Antibody substitutions against Death on curing protein

The target was the bacterial Death on curing protein: MSEPRWLTRLMIDTIHAELIAEHGGAHSLREGGDQLVGSALDRPRNRLAYVPDADIASLTAALLFGLVKNHGYVDGNKRVGFASAATFLLLNGRLLTASEVEAYDAVIAITQDRLTEDGLTGWLRQHTTG

The starting antibody Fv, with heavy (HC) and light (LC) chains each numbered sequentially, was: VH: QVQLQESGPGLVAPSQSLSITCTVSGFSLTSYVINWVRQPPGKGLEWLGMIDSDDKTYYNSALKSRLSISKDNSKSQVFLKMNSLHTDDTARYYCARNADGFMEYWGQGTTLTVSS VL: DIVLTQSPASLSASVGETVTITCRASGNVSFALAWYQQKQGKSPQLLVYYASILADGVPSRFSGSGSGTQYSLKINSLQPDDFGSYYCQHLYTIPLTFGGGTKLEIK

The two are predicted to dock like this:
């Protein structure tokens, strides 16, 4: 796989601001939240460094799982996680083939510990075309 | 060079079925997504569905019960089938291939008229 | 399903003017938005992808912008060849719906 196009912190913060504008909630970060968002954003690049043959689904799972679980924002972490995953996939030429309902159910399963990061990788492989 | 060309029956009676073929060249159907889009006369574009490289299909929810998309990779052909035709299905039908997730390559389209 | 609302539905402008067409999504599409141009009797052509990136061969007088639910296509210094219809499309989740279109007529 060629070098992925990476999301920037500005892109993720913009996605968050737009989702708060649409759905309500606090714009702010939690105590230590800046580092938690940054850590989640770094996960895909770090994974590729340790697993050079990681596919785009594995990198996307690292991002999505990290954003949801690290919970760096006060509000909107689930929506930011999914929107960032969709944006990352398309930035790399891949379409997400999940419906809104399927996406919501997957993210809820992450928060309820019913879906592991490896399980999310499998889910993304099944819901990404290209 | 990437090319797509649609072909179909032109004129079909109501309640019958439609089959339109998209013949492609310059790329393999095993590596790319093909979309179907239609446009009624004087109206806008409507996404009908797509078939991916692994033969998975996805449809416009309003039309899902009447649509079927399939392909034959060895013949470089993608098929759109639609049952129970209405006069409202009169449109120009396009196939389009993705480039980097977006529909960059379009066929010229083929016109279907549904009339008694 | 995400619904895209384009405005205006039609627009008349003179050569040399600047025009802006808008596309509003019923839910966030996170930059997963494309713009197409369709000239009378022709197939659609991709103009802009990923909200703001010009497709190959598209003149720099076209530009796309926006984020979240609000997107725009701007055409600076209109040329006679620019008249036709313009459509937005989202690629965020299935189904991949189009906007209703904007017809651009040259005065």
């Amino acid at each position: 796989m060629s070098e992925p196009r990476w999301l920037t912190r500005l892109m993720i913060d913009t996605i968050h601001a737009e989702l708060i504008a649409e759905h309500g909630g606090a714009h702010s970060l939690r105590e230590g939240g800046d580092q938690l968002v940054g850590s989640a954003l770094d996960r895909p690049r770090n994974r590729l460094a340790y697993v050079p043959d990681a596919d785009i689904a594995s990198l996307t799972a690292a991002l999505l799982f990290g954003l949801v679980k690290n919970h760096g924002y006060v509000d909107g972490n689930k929506r930011v996680g999914f929107a960032s995953a969709a944006t990352f996939l398309l930035l790399n030429g891949r379409l997400l083939t999940a419906s809104e309902v399927e996406a919501y159910d997957a993210v809820i399963a992450i928060t309820q510990d019913r879906l592991t990061e490896d399980g999310l990788t499998g889910w993304l492989r099944q819901h990404t075309t290209g | 060079q990437v090319q797509l060309q649609e072909s179909g029956p032109g004129l079909v009676a109501p309640s019958q079925s439609l089959s339109i073929t998209c013949t492609v060249s310059g790329f393999s159907l095993t590596s790319y997504v093909i979309n179907w889009v239609r446009q009624p006369p004087g109206k806008g574009l409507e996404w009908l569905g797509m078939i991916d490289s692994d033969d998975k299909t996805y449809y416009n929810s309003a039309l899902k019960s009447r649509l079927s998309i399939s392909k034959d990779n060895s013949k470089s052909q993608v098929f759109l089938k639609m049952n129970s035709l209405h006069t409202d299905d009169t449109a120009r039908y396009y196939c389009a291939r993705n480039a980097d997730g977006f529909m960059e390559y379009w066929g010229q389209g083929t016109t279907l008229t549904v009339s008694s | 399903d995400i619904v895209l609302t384009q405005s205006p539905a039609s627009l008349s402008a003179s050569v040399g003017e600047t025009v802006t067409i808008t596309c509003r999504a019923s839910g966030n599409v996170s930059f997963a938005l494309a713009w197409y141009q369709q000239k009378q009797g022709k197939s659609p052509q991709l103009l802009v992808y990923y909200a703001s990136i010009l497709a190959d061969g598209v003149p720099s007088r076209f530009s796309g912008s926006g984020s979240g639910t609000q997107y725009s296509l701007k055409i600076n210094s209109l040329q006679p060849d620019d008249f036709g219809s313009y459509y937005c499309q989202h690629l965020y989740t299935i189904p991949l719906t189009f906007g209703g279109g904007t017809k651009l007529e040259i005065k």

All the structures were predicted, and every effect on binding was computed from them rather than measured.

The first candidate, HC D100->P, was predicted to bind far more weakly than its parent, the starting design. The aspartate, in CDR-H3, had only grazed target L90 and G93, yet with proline the antibody could not be placed reliably. Proline restricts the backbone, so the loop's shape may have mattered more than those faint contacts.

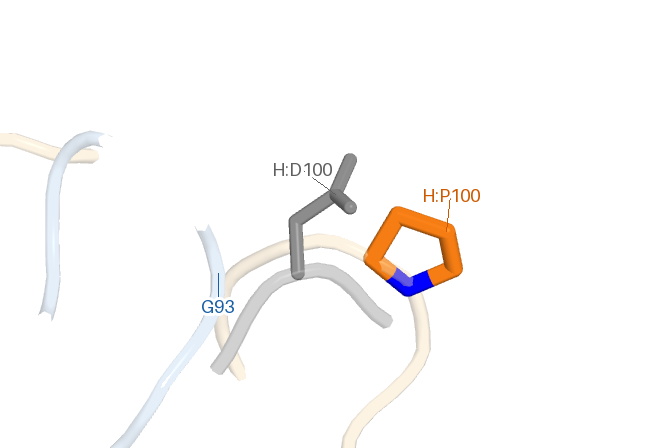
HC D100->P is overlaid on the parent's pose near target G93, with the old side chain gray, the new one orange and the target blue. Each close-up shows one of several predicted models, with close polar atoms joined by dashes; the text follows the consensus of the predictions, so the two can differ.

Next came LC Y92->G, likely a large setback. In CDR-L3, the tyrosine had rested against the target's helical F82, A83 and A86. Glycine left no side chain to cover that hydrophobic patch, which probably explains why no dependable complex emerged.

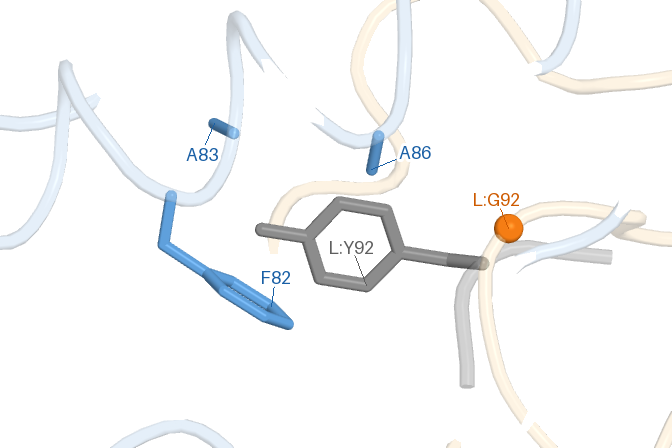
LC Y92->G is shown with target F82, A83 and A86.

HC D100->P/LC S30->D was modelled as highly unfavorable for binding. The serine, in CDR-L1, had hydrogen-bonded through its backbone to target T87. The new binding position was uncertain, and since the proline had done similar damage alone, we learned little about the added aspartate.

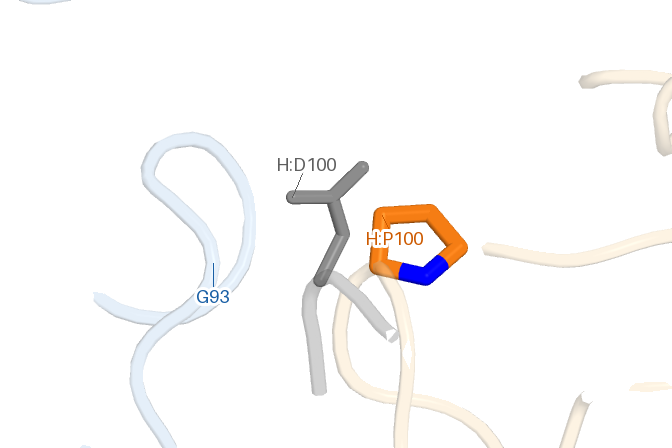
HC D100->P is laid onto the parent's pose beside target G93.

The predicted effect of HC Y58->D/LC G27->E was strongly negative. The CDR-H2 tyrosine had leaned on target T97, while the CDR-L1 glycine brushed target E22. Losing the ring or bringing two acids together could each have hurt, but there was no trustworthy structure to settle it.

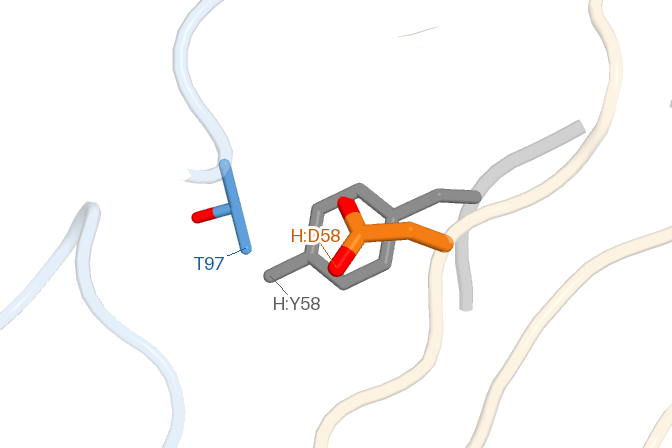
HC Y58->D appears beside target T97.

Against the parent, HC D52->S/LC Y92->W was computed to be much weaker. The aspartate in CDR-H2 had contacted target T129, and the tyrosine had covered the patch around target F82. Tryptophan is also aromatic and may simply have been too bulky, though an unresolved complex and a second substitution left that open.

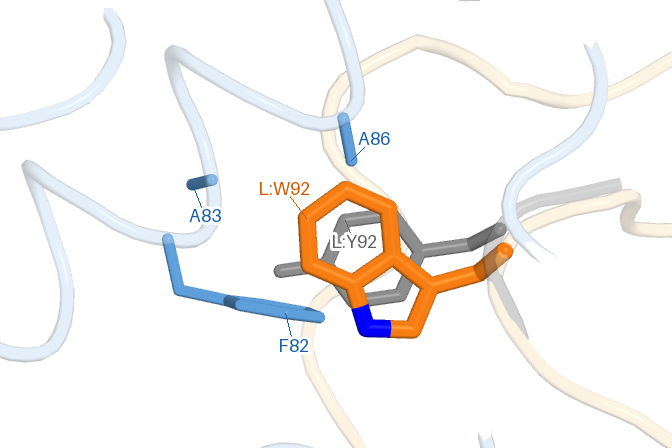
LC Y92->W is drawn with target F82, A83 and A86.

LC Y50->V was likely an improvement. The CDR-L2 tyrosine had reached target M11, T87, L90 and L91, and hydrogen-bonded to the backbone of T87. Valine kept only the two leucines, a natural match for a small hydrophobic side chain. Meanwhile, LC F31 gained packing against target T14, I15 and T87, suggesting that removing one ring let another settle against the helices. This candidate became the parent.

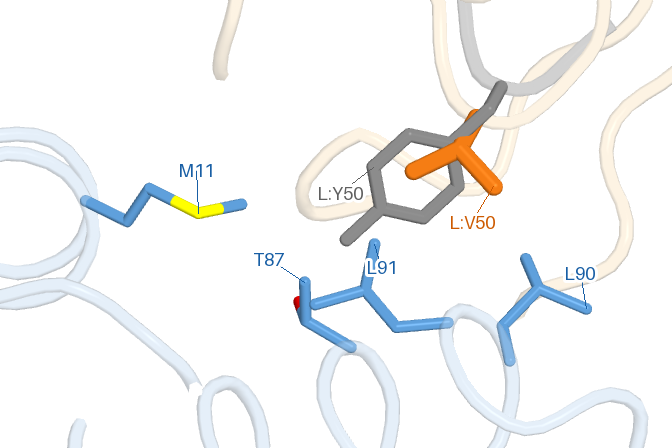
LC Y50->V is shown among target M11, T87, L90 and L91.

HC G101->Y/LC F31->Y was very unfavorable in the prediction. The CDR-H3 glycine had shared a backbone hydrogen bond with target G93, and the CDR-L1 phenylalanine had lain across target M11, T14, I15 and T87. No clear binding mode remained. A ring replacing glycine might have crowded the loop, or the new hydroxyl at LC 31 might have been awkward to bury.

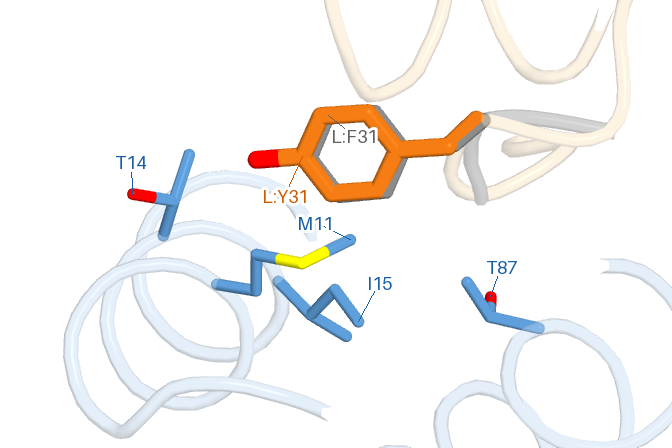
LC F31->Y appears with target M11, T14, I15 and T87.

The computed effect of LC Y92->G/I94->K was sharply negative. It again stripped the ring from the patch around target F82, and put a charge where the CDR-L3 isoleucine had met target T97. The complex became unreliable, but glycine alone had done that earlier, so lysine could not be blamed separately.

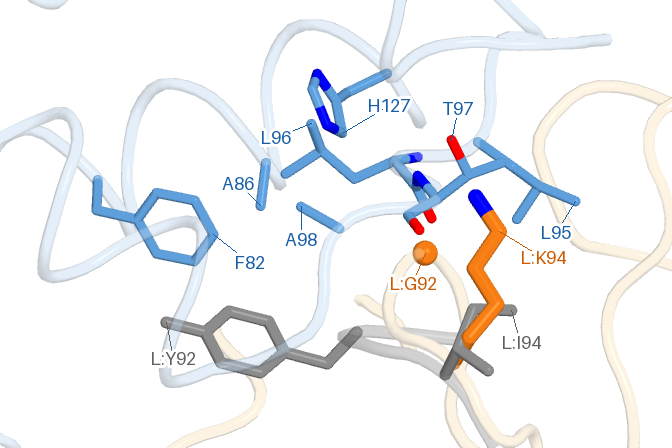
LC Y92->G/I94->K is overlaid on the parent's pose near target F82, A86, L95, T97 and A98.

HC K56->G/LC L91->F was expected to bind far less well than the parent. The CDR-H2 lysine had hydrogen-bonded to the backbone of target Q126, and the CDR-L3 leucine had nestled against target L95. Without a credible new structure, both the loss of the lysine's amino group and crowding by phenylalanine remained possible causes.

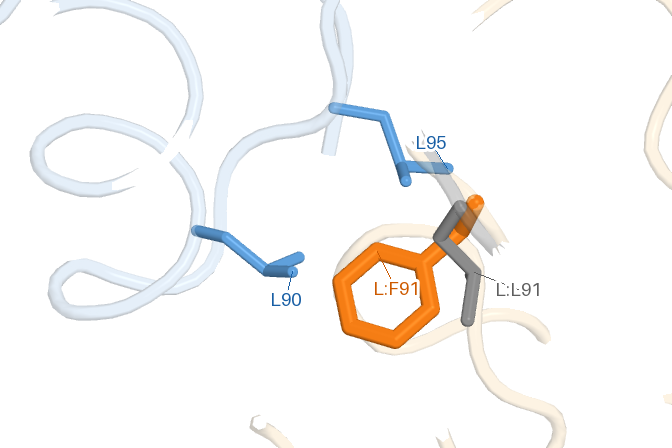
LC L91->F is superimposed on the parent's pose with target L90 and L95.

HC G101->V/LC I94->E was likely a major setback too. Branched valine may have strained the backbone that bonded to target G93, while glutamate put a charge in place of nonpolar packing against target T97. The antibody's placement was too uncertain to test either idea.

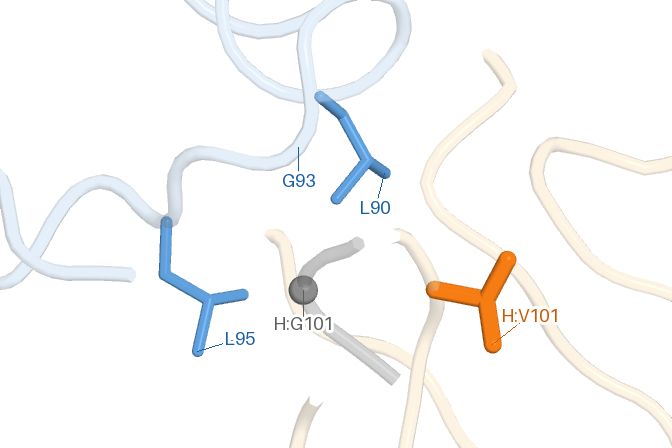
HC G101->V is laid onto the parent's pose near target L90, G93 and L95.

HC D52->N/LC V50->I had essentially no predicted effect, and the parent stayed. Isoleucine met target L90 and L91 just as valine had, while asparagine loosened the contact with target T129. The leucine pair seemed to accept either branched hydrophobic residue, although small opposing effects could have cancelled.

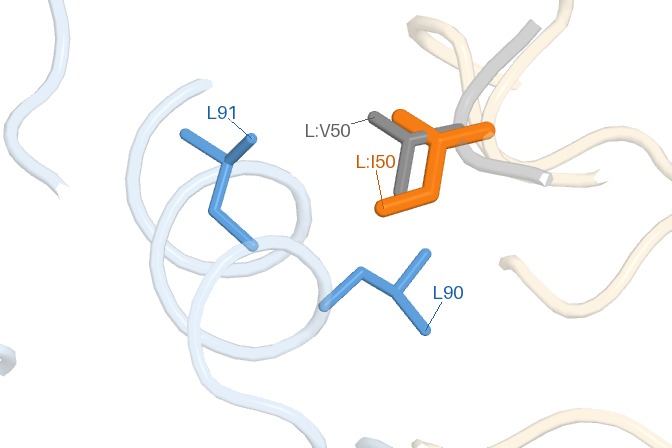
LC V50->I is shown against target L90 and L91.

The modelled effect of HC V33->K/LC N28->S was heavily negative. The CDR-H1 valine had sat against target T129. The CDR-L1 asparagine had contacted target L19 and made a backbone hydrogen bond to target E22. No convincing complex formed, perhaps because lysine was too long and charged, or serine too short.

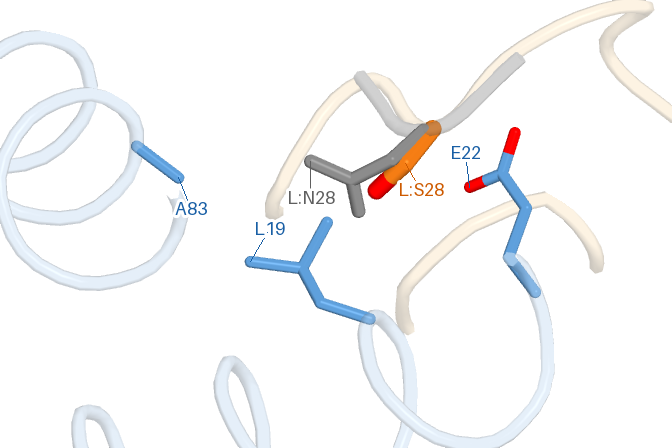
LC N28->S appears with target L19, E22 and A83.

Compared with the parent, HC D100->Q/LC A32->P was predicted to be weaker. Glutamine stayed at the fringe of the interface, while proline in CDR-L1 pressed closer to target L90 than alanine had. HC D52 and S53 gained hydrogen bonds to the backbone of target G130. However, LC S30 lost a hydrogen bond to target T87 and LC V50 lost its packing against target L90, and those losses may have outweighed the gains.

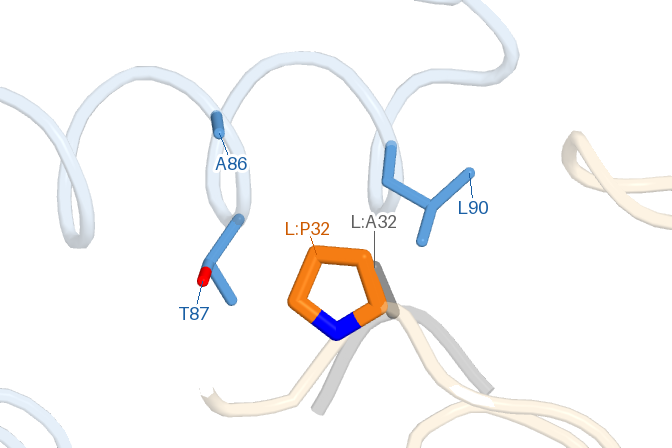
LC A32->P is drawn with target A86, T87 and L90.

LC Y49->T/L91->F was likely a long step backward. The framework tyrosine had hardly reached target R5, whereas the leucine had fitted against target L95. Both candidates with this phenylalanine lacked a reliable complex, which hinted at limited room there, although it was never tried alone.

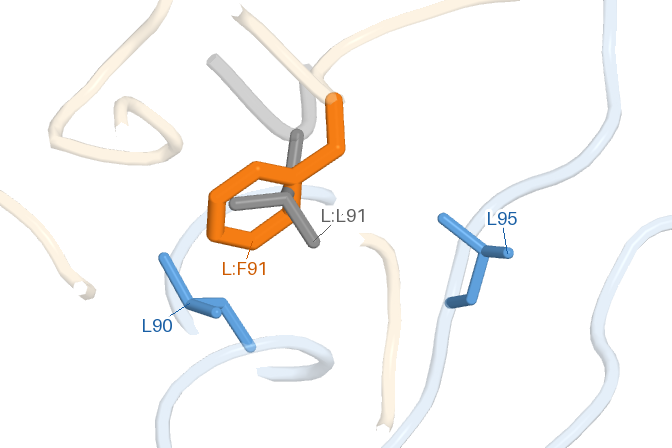
LC L91->F is shown beside target L90 and L95.

LC S30->V was computed to be unfavorable. In this parent, the serine's hydroxyl had hydrogen-bonded to target T87 and the backbone of target A83. Valine kept the bond from its own backbone to T87 and packed against target I15 and A83, but had no hydroxyl to offer. LC N28 also lost its hold on target L19 and E22, and LC S67 its packing against target E18. A new hydrogen bond from LC Y49 to target R5 apparently did not compensate.

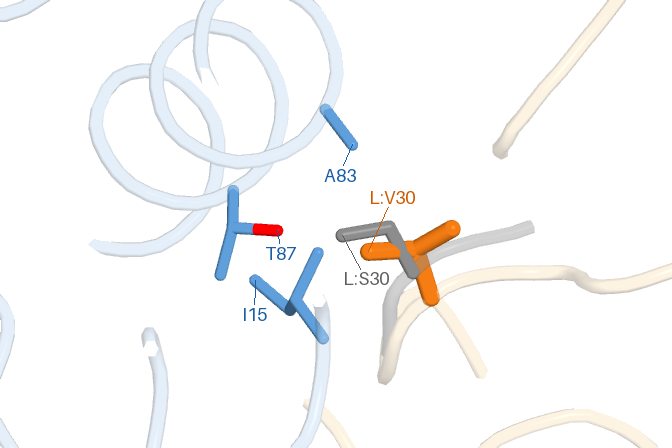
LC S30->V appears among target I15, A83 and T87.

The expected effect of LC I94->Y on binding was negative. Tyrosine contacted target T97 as isoleucine had, but HC V33 lost its packing against target T129. The larger ring may have disturbed the fit of the neighboring heavy chain.

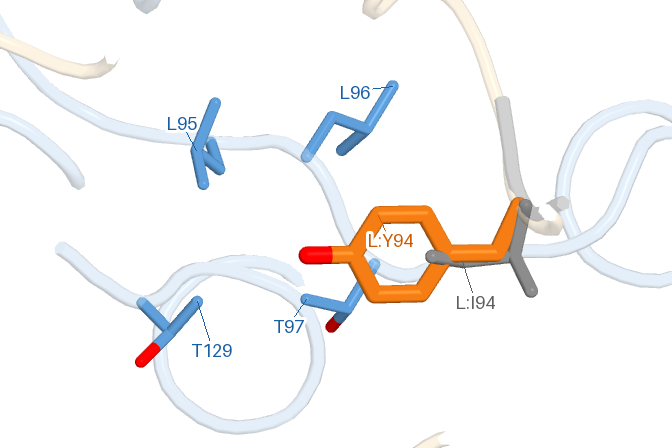
LC I94->Y is drawn with target L95, L96, T97 and T129.

HC N98->L/LC T93->V was predicted to bind more strongly than the parent, and both substitutions were kept. In CDR-H3, leucine only skimmed target L95 and G130, as asparagine had. In CDR-L3, valine retained threonine's packing against target F82 and E100 but dropped S99. Packing was also lost between HC D52 and target T129, and between HC F102 and target L90, so the contacts did not explain the gain. Less polar side chains may have been easier to bury, but neither substitution could be credited alone.

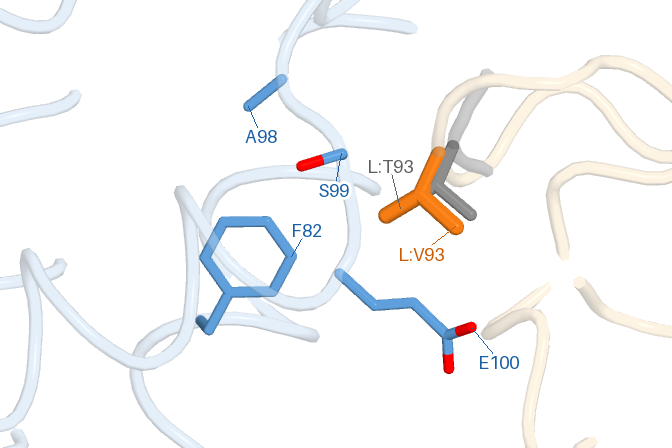
LC T93->V is shown with target F82, A98, S99 and E100.

The best design overall carried HC N98->L/LC Y50->V/LC T93->V, with a confidently modelled interface and far better predicted binding than the start: VH: QVQLQESGPGLVAPSQSLSITCTVSGFSLTSYVINWVRQPPGKGLEWLGMIDSDDKTYYNSALKSRLSISKDNSKSQVFLKMNSLHTDDTARYYCARLADGFMEYWGQGTTLTVSS VL: DIVLTQSPASLSASVGETVTITCRASGNVSFALAWYQQKQGKSPQLLVYVASILADGVPSRFSGSGSGTQYSLKINSLQPDDFGSYYCQHLYVIPLTFGGGTKLEIK

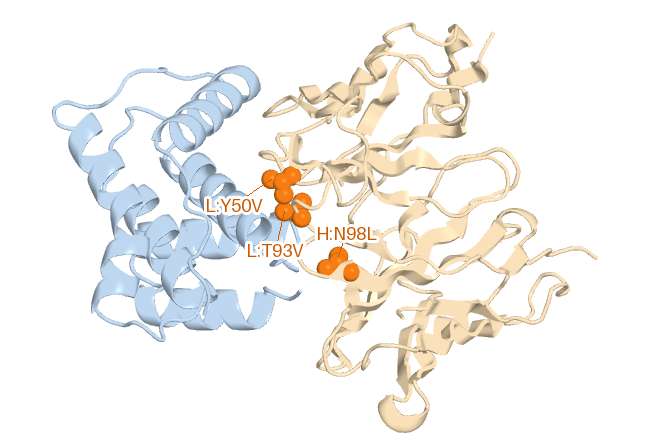
The whole final complex shows the target in pale blue, the binder in pale orange and the substituted side chains as orange spheres.

So what did this target want? Along its helices, the predictions favored closely fitted hydrophobic side chains: a compact branched one at LC 50 against target L90 and L91, phenylalanine at LC 31 across target M11, T14, I15 and T87, and tyrosine at LC 92 over target F82, A83 and A86. Beside them, they preferred hydrogen-bonding serine to valine at LC 30, with LC N28 and S67 bonding to target E22 and E18.

Toward the target's loops, the favored design set LC L91, LC L96 and HC M50 against target L95, LC I94 and HC Y58 against target T97, and HC V33 against target T129, while HC K56 bonded to nearby target Q126. Nonpolar residues at HC 98 and LC 93 were favored as a pair.

The predictions argued most directly against proline at HC 100, glycine at LC 92, valine at LC 30 and tyrosine at LC 94. Enlarging HC G101 or LC L91, or putting charges at packing positions, also looked risky, though only in combined substitutions. The favored side chains seemed to be those that fitted their own patch and let their neighbors fit too.